Interviewer: The target is a PadR family transcriptional regulator from a Candidatus Bathyarchaeota archaeon, possibly one domain of it: MGDAVWNSISQSFKDGLLELIILRLVNDGPSQTAKKSELTKQLAKKAGIWLSEFQVLVILKRLEKHGMLKRIPNSQIFGITAHGKEEIYDRVSQMERFIGYVKEGSP

The starting design is an 88-residue minibinder: MEEIDKEFVEILLDLLEDLVDEYEAGNFDATAEEVEDIVEELKEYDDELIKLARKYAKKLLKMVKKKGYDAEELRELIREFREEVEAQ

Backbone model:
């Protein structure tokens, strides 16, 4: 896939992919929580995605505003909500259908 | 960076409020580090509202480093920022 095509894909799609990865990392964390600094490291190590801690924090707060995460008071630790878990399942299911279609032309 | 939307500025205000909560809990060094990171990161934006946010974050950083302010004094600063944003 050419760089021009990837760059023309909307920022909201790229942001949605980052949201999904972060939700998954939080859900897989201890007690279904994750610290901002650990998420930044995990994104680099597991996904090859290099973001500043600020960029990660902005995504975490956006997910919290939308009800998918909840910040533990007086900390930089975020826990996943029931809605966040549903979003992982729903988004993965939608992506599997789209990938299936692209690869085979039929879900 | 893409265009600044209203949600991004709202997130910045929320982040600063969270940091005041962390300061109130006594996590002074962690708070100072985080506010300093925000000040540095906001340098990358060429937007008048973000420049305003950086101005307030710099003021907040100075207050946090001195450690002589109570949390309500820090919240007053954030209220001033919010009022200025709303006046735009």
């Amino acid at each position: 896939m050419g760089d021009a095509v990837w760059n023309s894909i909307s920022q909201s799609f790229k942001d949605g992919l980052l949201e999904l990865i972060i939700l998954r990392l939080v859900n897989d964390g201890p007690s279904q929580t994750a610290k901002k600094s650990e998420l930044t490291k995990q994104l680099a190590k597991k996904a090859g995605i290099w973001l500043s801690e600020f960029q990660v924090l902005v995504i975490l707060k956006r997910l919290e505003k939308h009800g998918m995460l909840k910040r533990i008071p007086n900390s930089q630790i975020f826990g996943i909500t029931a809605h966040g878990k549903e979003e992982i399942y729903d988004r993965v299911s939608q992506m599997e259908r789209f990938i299936g279609y692209v690869k085979e032309g039929s879900p | 960076m893409e265009e600044i939307d209203k949600e991004f500025v709202e997130i910045l205000l929320d982040l600063l409020e969270d940091l005041v909560d962390e300061y109130e809990a006594g996590n002074f060094d962690a708070t100072a580090e985080e506010v300093e990171d925000i000040v540095e990161e906001l340098k990358e934006y060429d937007d008048e509202l973000i420049k305003l946010a950086r101005k307030y974050a710099k003021k907040l950083l100075k207050m946090v480093k001195k450690k002589g302010y109570d949390a309500e004094e820090l919240r007053e600063l954030i209220r001033e920022f919010r009022e200025e944003v709303e006046a735009q």

Where do they meet?

Designer: Binder helices 1 and 2 cover the target's hydrophobic F54, L57 and V58. Binder carboxylates pair with the target's K36, K61, R62, K65 and R71, and a target loop, P73 to Q76, lies alongside. All structures and binding outcomes here are computed, not measured, and may be mistaken.

Interviewer: On the binder, E2 sits near the target's like-charged D15, and A25 in helix 1 grazes target N74. Does E2S with A25V leave the target bound more firmly?

Designer: No, just as firmly, by prediction. S2 has no lasting contact and V25 rests against N74, apparently to little effect. The start remains the running best.

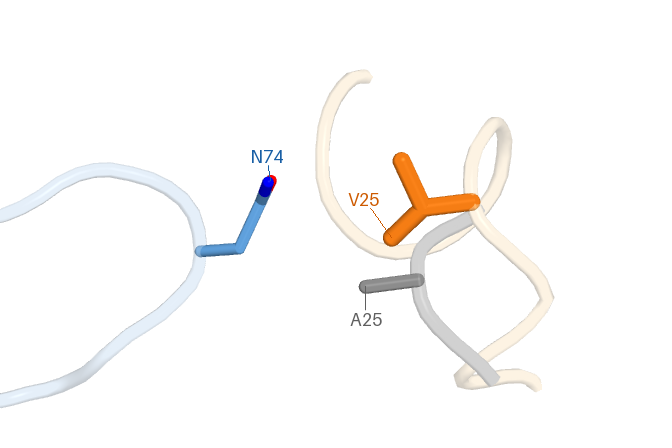
A25V beside target N74, with the old side chain gray, the new orange and target residues blue. Each close-up shows one of several predicted models, with close polar atoms joined by dashes; the text counts only contacts that most of the models share.

Interviewer: Binder D14 pairs with target K65, while E41 in helix 2 meets target S52 and F54. Good or bad for binding: D14E with E41Q?

Designer: Neither, in the prediction. E14 keeps the salt bridge and leans on target K61 and K65; Q41 keeps F54 but loses the S52 hydrogen bond. Gains and losses may cancel.

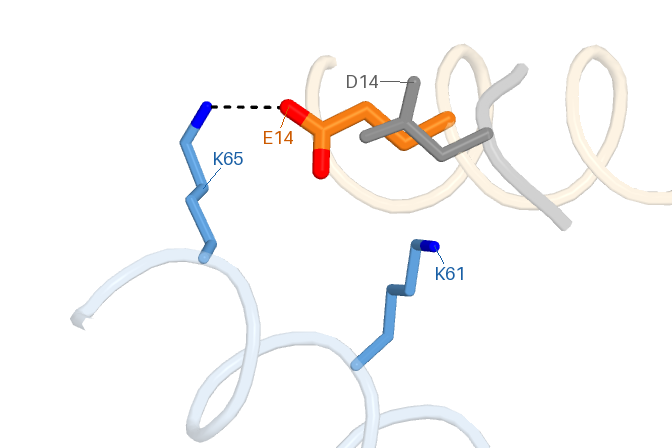
D14E with target K61 and K65.

Interviewer: Binder F8 touches target V58, E34 pairs with target K36, and L52 in helix 3 has no lasting contact. How does F8Y, E34D, L52I stack up against the running best?

Designer: Behind it on predicted binding. Y8 still touches V58, while D34 and I52 make no steady contact. Losing the K36 salt bridge may hurt, but no substitution is isolated.

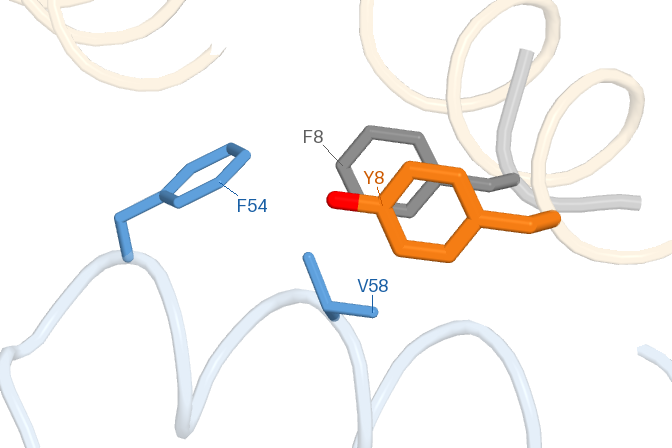
F8Y with target F54 and V58.

Interviewer: In helix 1, D21 pairs with target R71, and E22 skims target N74 and Q76. Is binding diminished by D21E with E22M?

Designer: No, it is predicted to be enhanced, and both carry forward. E21 keeps R71, lies against N74 and hydrogen-bonds to its backbone, probably thanks to its extra length. M22 only brushes the loop, though either substitution could contribute.

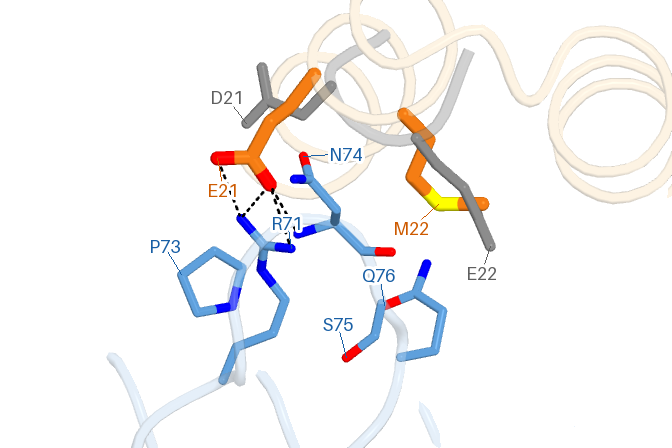
D21E and E22M with target R71 and P73 to Q76.

Interviewer: In helix 2, A30 has no lasting contact and I38 rests on target F54. How should A30E with I38M be ranked?

Designer: Above the running best in computed binding, so both stay. E30 grazes target Q76 and M38 rests on F54. Flexible methionine may fit the ring better, but the contacts don't settle it.

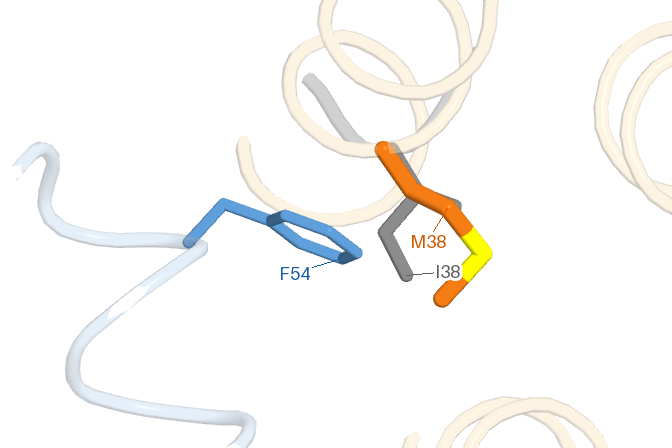
I38M with target F54.

Interviewer: Binder E7 salt-bridges target R62 and hydrogen-bonds to H66; L42 in helix 2 touches target F54. Does E7Y with L42Y hold the target more firmly?

Designer: No, far less firmly, as modelled. Y42 still meets F54, but Y7 only skims target V58 and R62. The binder shifts, and its D14 trades target K65 for K61. Lost charge and added bulk are both plausible causes.

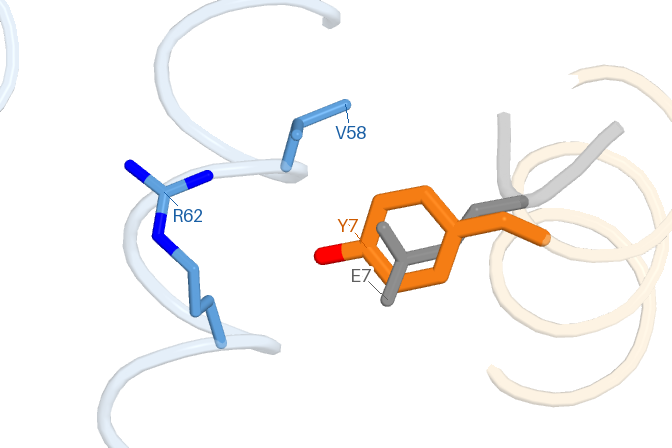
E7Y with target V58 and R62, the old binder laid onto the new pose.

Interviewer: Binder E10 grazes target K65, and E76 in helix 4 has no steady partner. Is E10S with E76A good or bad for binding?

Designer: Predicted to be neither. S10 hydrogen-bonds to K65, perhaps gaining little because water competes for lysine.

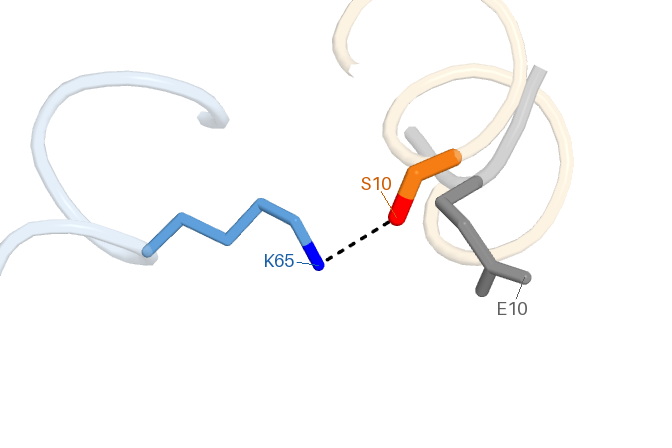
E10S with target K65.

Interviewer: Binder E21 links target R71 and N74, and A25 now rests on N74. How does E21I with A25K compare?

Designer: Its computed binding falls behind. K25 keeps the N74 contact, but I21 merely brushes it. Isoleucine can form neither the salt bridge nor the hydrogen bond, which is the likely cost.

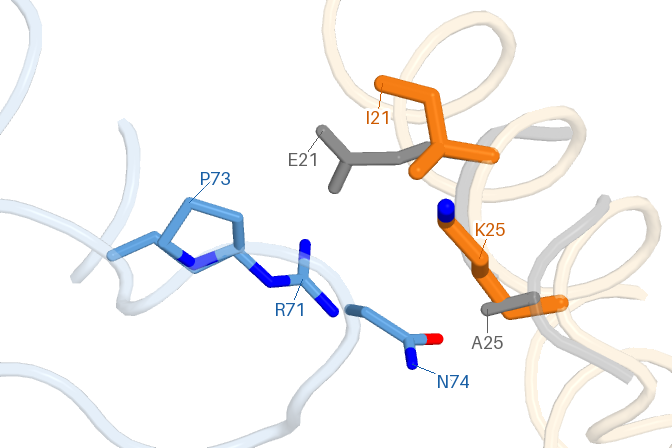
E21I and A25K with target R71, P73 and N74.

Interviewer: Binder E10 skims target K65, D18 pairs with target K61 and R71, and M22 now lies against target N74 and Q76. Do E10L, D18E and M22L diminish binding?

Designer: Yes, greatly, by prediction. L10 still skims K65 and E18 keeps its salt bridges, but L22 loses Q76 and binder E21 lets go of N74. A disturbed fit at the loop may be responsible.

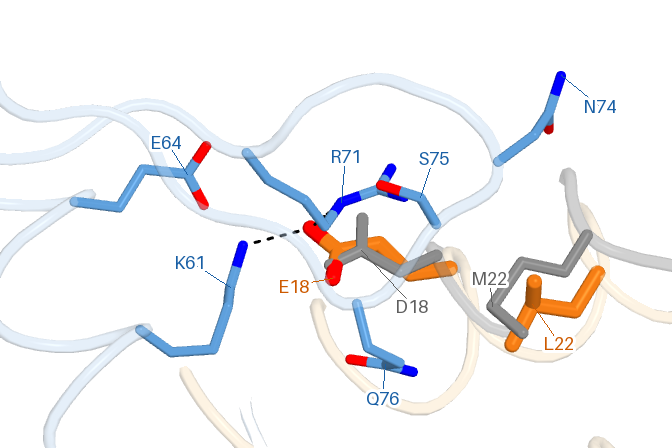
D18E and M22L with target K61, E64, R71 and N74 to Q76.

Interviewer: Binder L15 touches target L57 and K61, loop residue N27 grazes target N74, and E34 pairs with target K36. Where does L15I, N27K, E34D rank?

Designer: Above the running best in predicted binding, and all three carry forward. I15 adds target F54 and V58, and K27 hydrogen-bonds to the N74 backbone. D34 keeps K36 this time and hydrogen-bonds to target Q76, despite the target's nearby E53. Broader packing and new hydrogen bonds may share the credit.

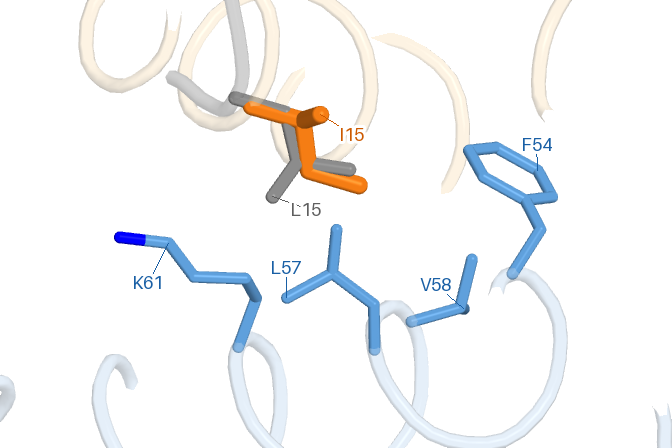
L15I with target F54, L57, V58 and K61.

Interviewer: Binder E10 and E30 lightly touch target K65 and Q76, respectively. Does E10S with E30I bind more firmly?

Designer: No, about as firmly, as computed. S10 again bonds to K65 and I30 has no steady contact. Binder E7 loses its salt bridge and K27 its hydrogen bond, possibly offsetting any gain.

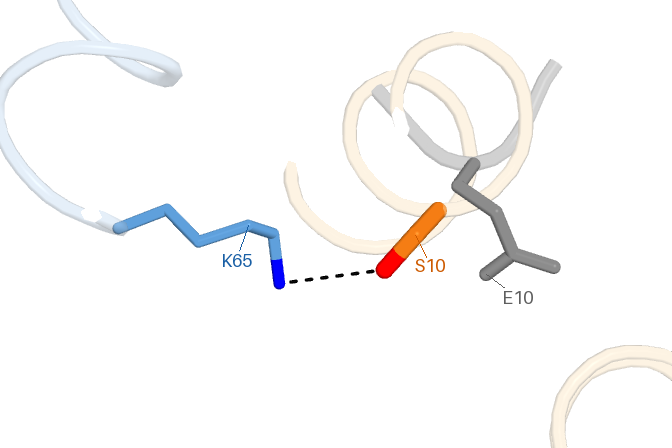
E10S beside target K65.

Interviewer: In helix 1, I11 sits against target V58 and R62, and L19 brushes target Q76. Good or bad: I11Q with L19Q?

Designer: Very bad for predicted binding. Q19 still brushes Q76, while Q11 swaps packing for a hydrogen bond to the V58 backbone. Binder E7 and D14 lose their salt bridges, suggesting that a hydrophobic residue at 11 helps seat the helix.

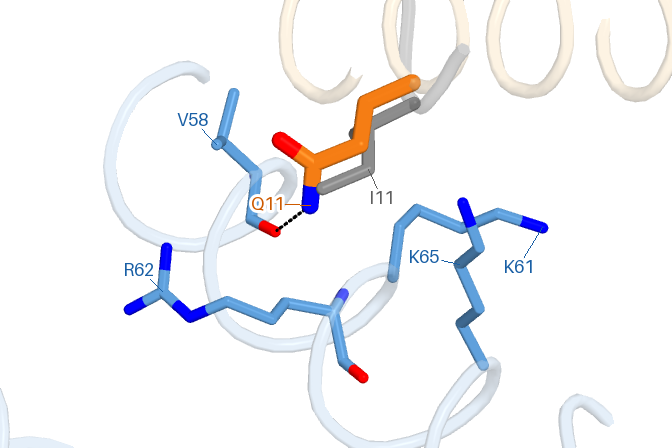
I11Q with target V58, K61, R62 and K65.

Interviewer: With binder L19 grazing target Q76 and A25 against target N74, how does L19D with A25V stack up?

Designer: Roughly level on modelled binding. Both keep those contacts. Position 19 tolerates even a charge, which points toward I11Q as the previous design's problem.

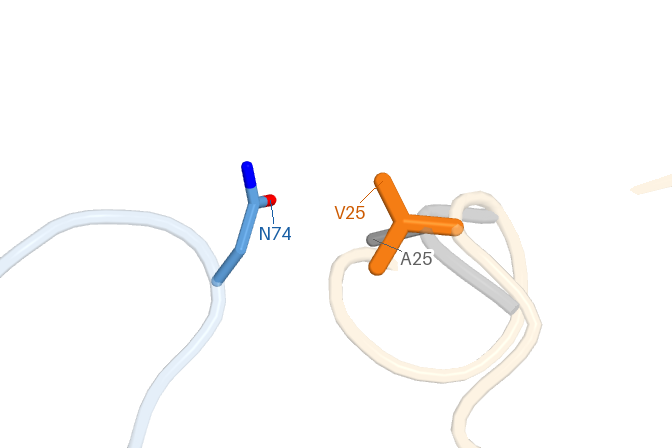
A25V with target N74.

Interviewer: Binder E7 engages target R62, K65 and H66, and E21 holds target R71 and N74. Is binding diminished by E7L with E21N?

Designer: Yes, in the prediction. L7 retains only K65, and N21 scarcely reaches N74. Both lose salt bridges and hydrogen bonds, so either could account for it.

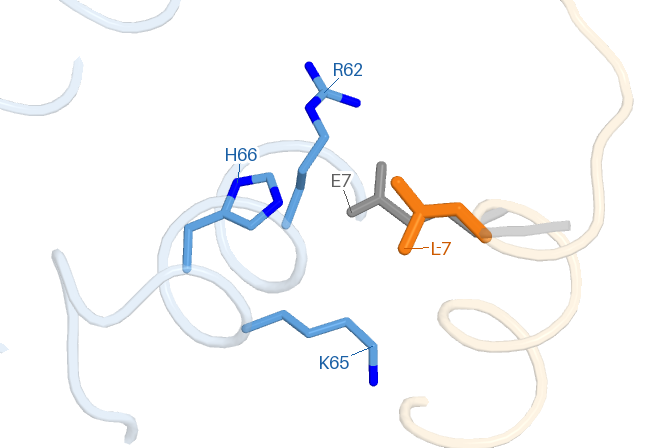
E7L with target R62, K65 and H66.

Interviewer: Binder E7 has those same partners, and I15 covers the target's hydrophobic patch. How should E7A with I15P be ranked?

Designer: Far below the running best in predicted binding. The binder cannot be placed reliably, so its contacts are unknown. Proline probably disrupts helix 1, while alanine removes a paired charge.

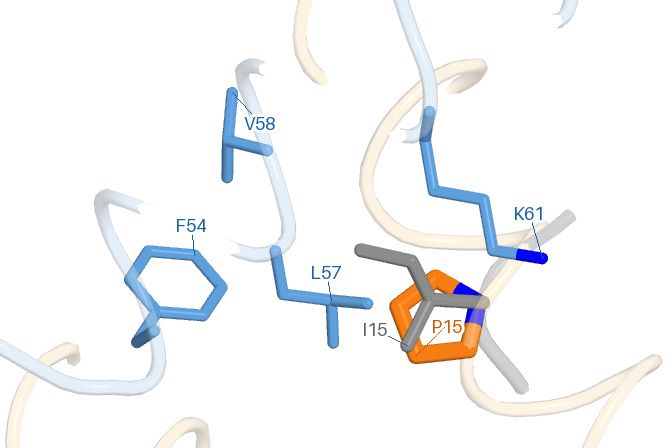
I15P with target F54, L57, V58 and K61.

Interviewer: Binder F8 touches target V58, and E21 links target R71 and N74. Does F8Y with E21Q leave the target more firmly bound?

Designer: No, just as firmly, by prediction. Y8 keeps V58, and Q21 hydrogen-bonds to R71 but loses N74. Length and polarity may matter more than charge at 21.

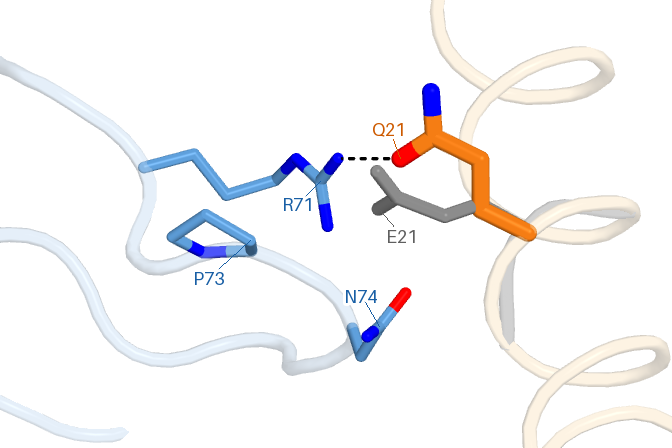
E21Q with target R71, P73 and N74.

Interviewer: Which design is best overall?

Designer: The one carrying L15I, D21E, E22M, N27K, A30E, E34D and I38M, with a confidently modelled interface and far better predicted binding than the start: MEEIDKEFVEILLDILEDLVEMYEAGKFDETAEDVEDMVEELKEYDDELIKLARKYAKKLLKMVKKKGYDAEELRELIREFREEVEAQ

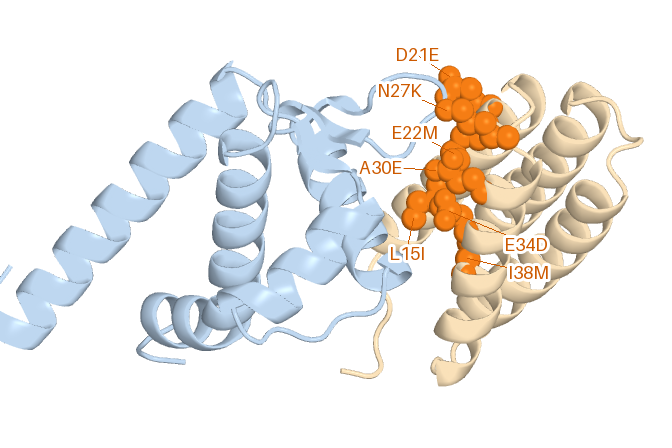
The final complex, with the target pale blue, the binder pale orange and side chains that differ from the start as orange spheres.

Interviewer: What does this target want from a binder?

Designer: Substitutions come in groups here, so individual roles are inferred. The predictions favor hydrophobic side chains over target F54, L57 and V58, notably binder I11, I15 and M38, supported by F8, L12 and L42. Around them, they favor binder carboxylates facing the target's positive charges: E7 toward R62, D14 toward K65, D18 toward K61 and R71, and D34 toward K36. By the target's N74 loop, they favor a long polar side chain at binder position 21, alongside M22 and K27.

They disfavor designs that put proline at 15, make 11 polar, strip the carboxylate from 7, leave 21 unable to bond with target R71, or combine E10L, D18E and M22L.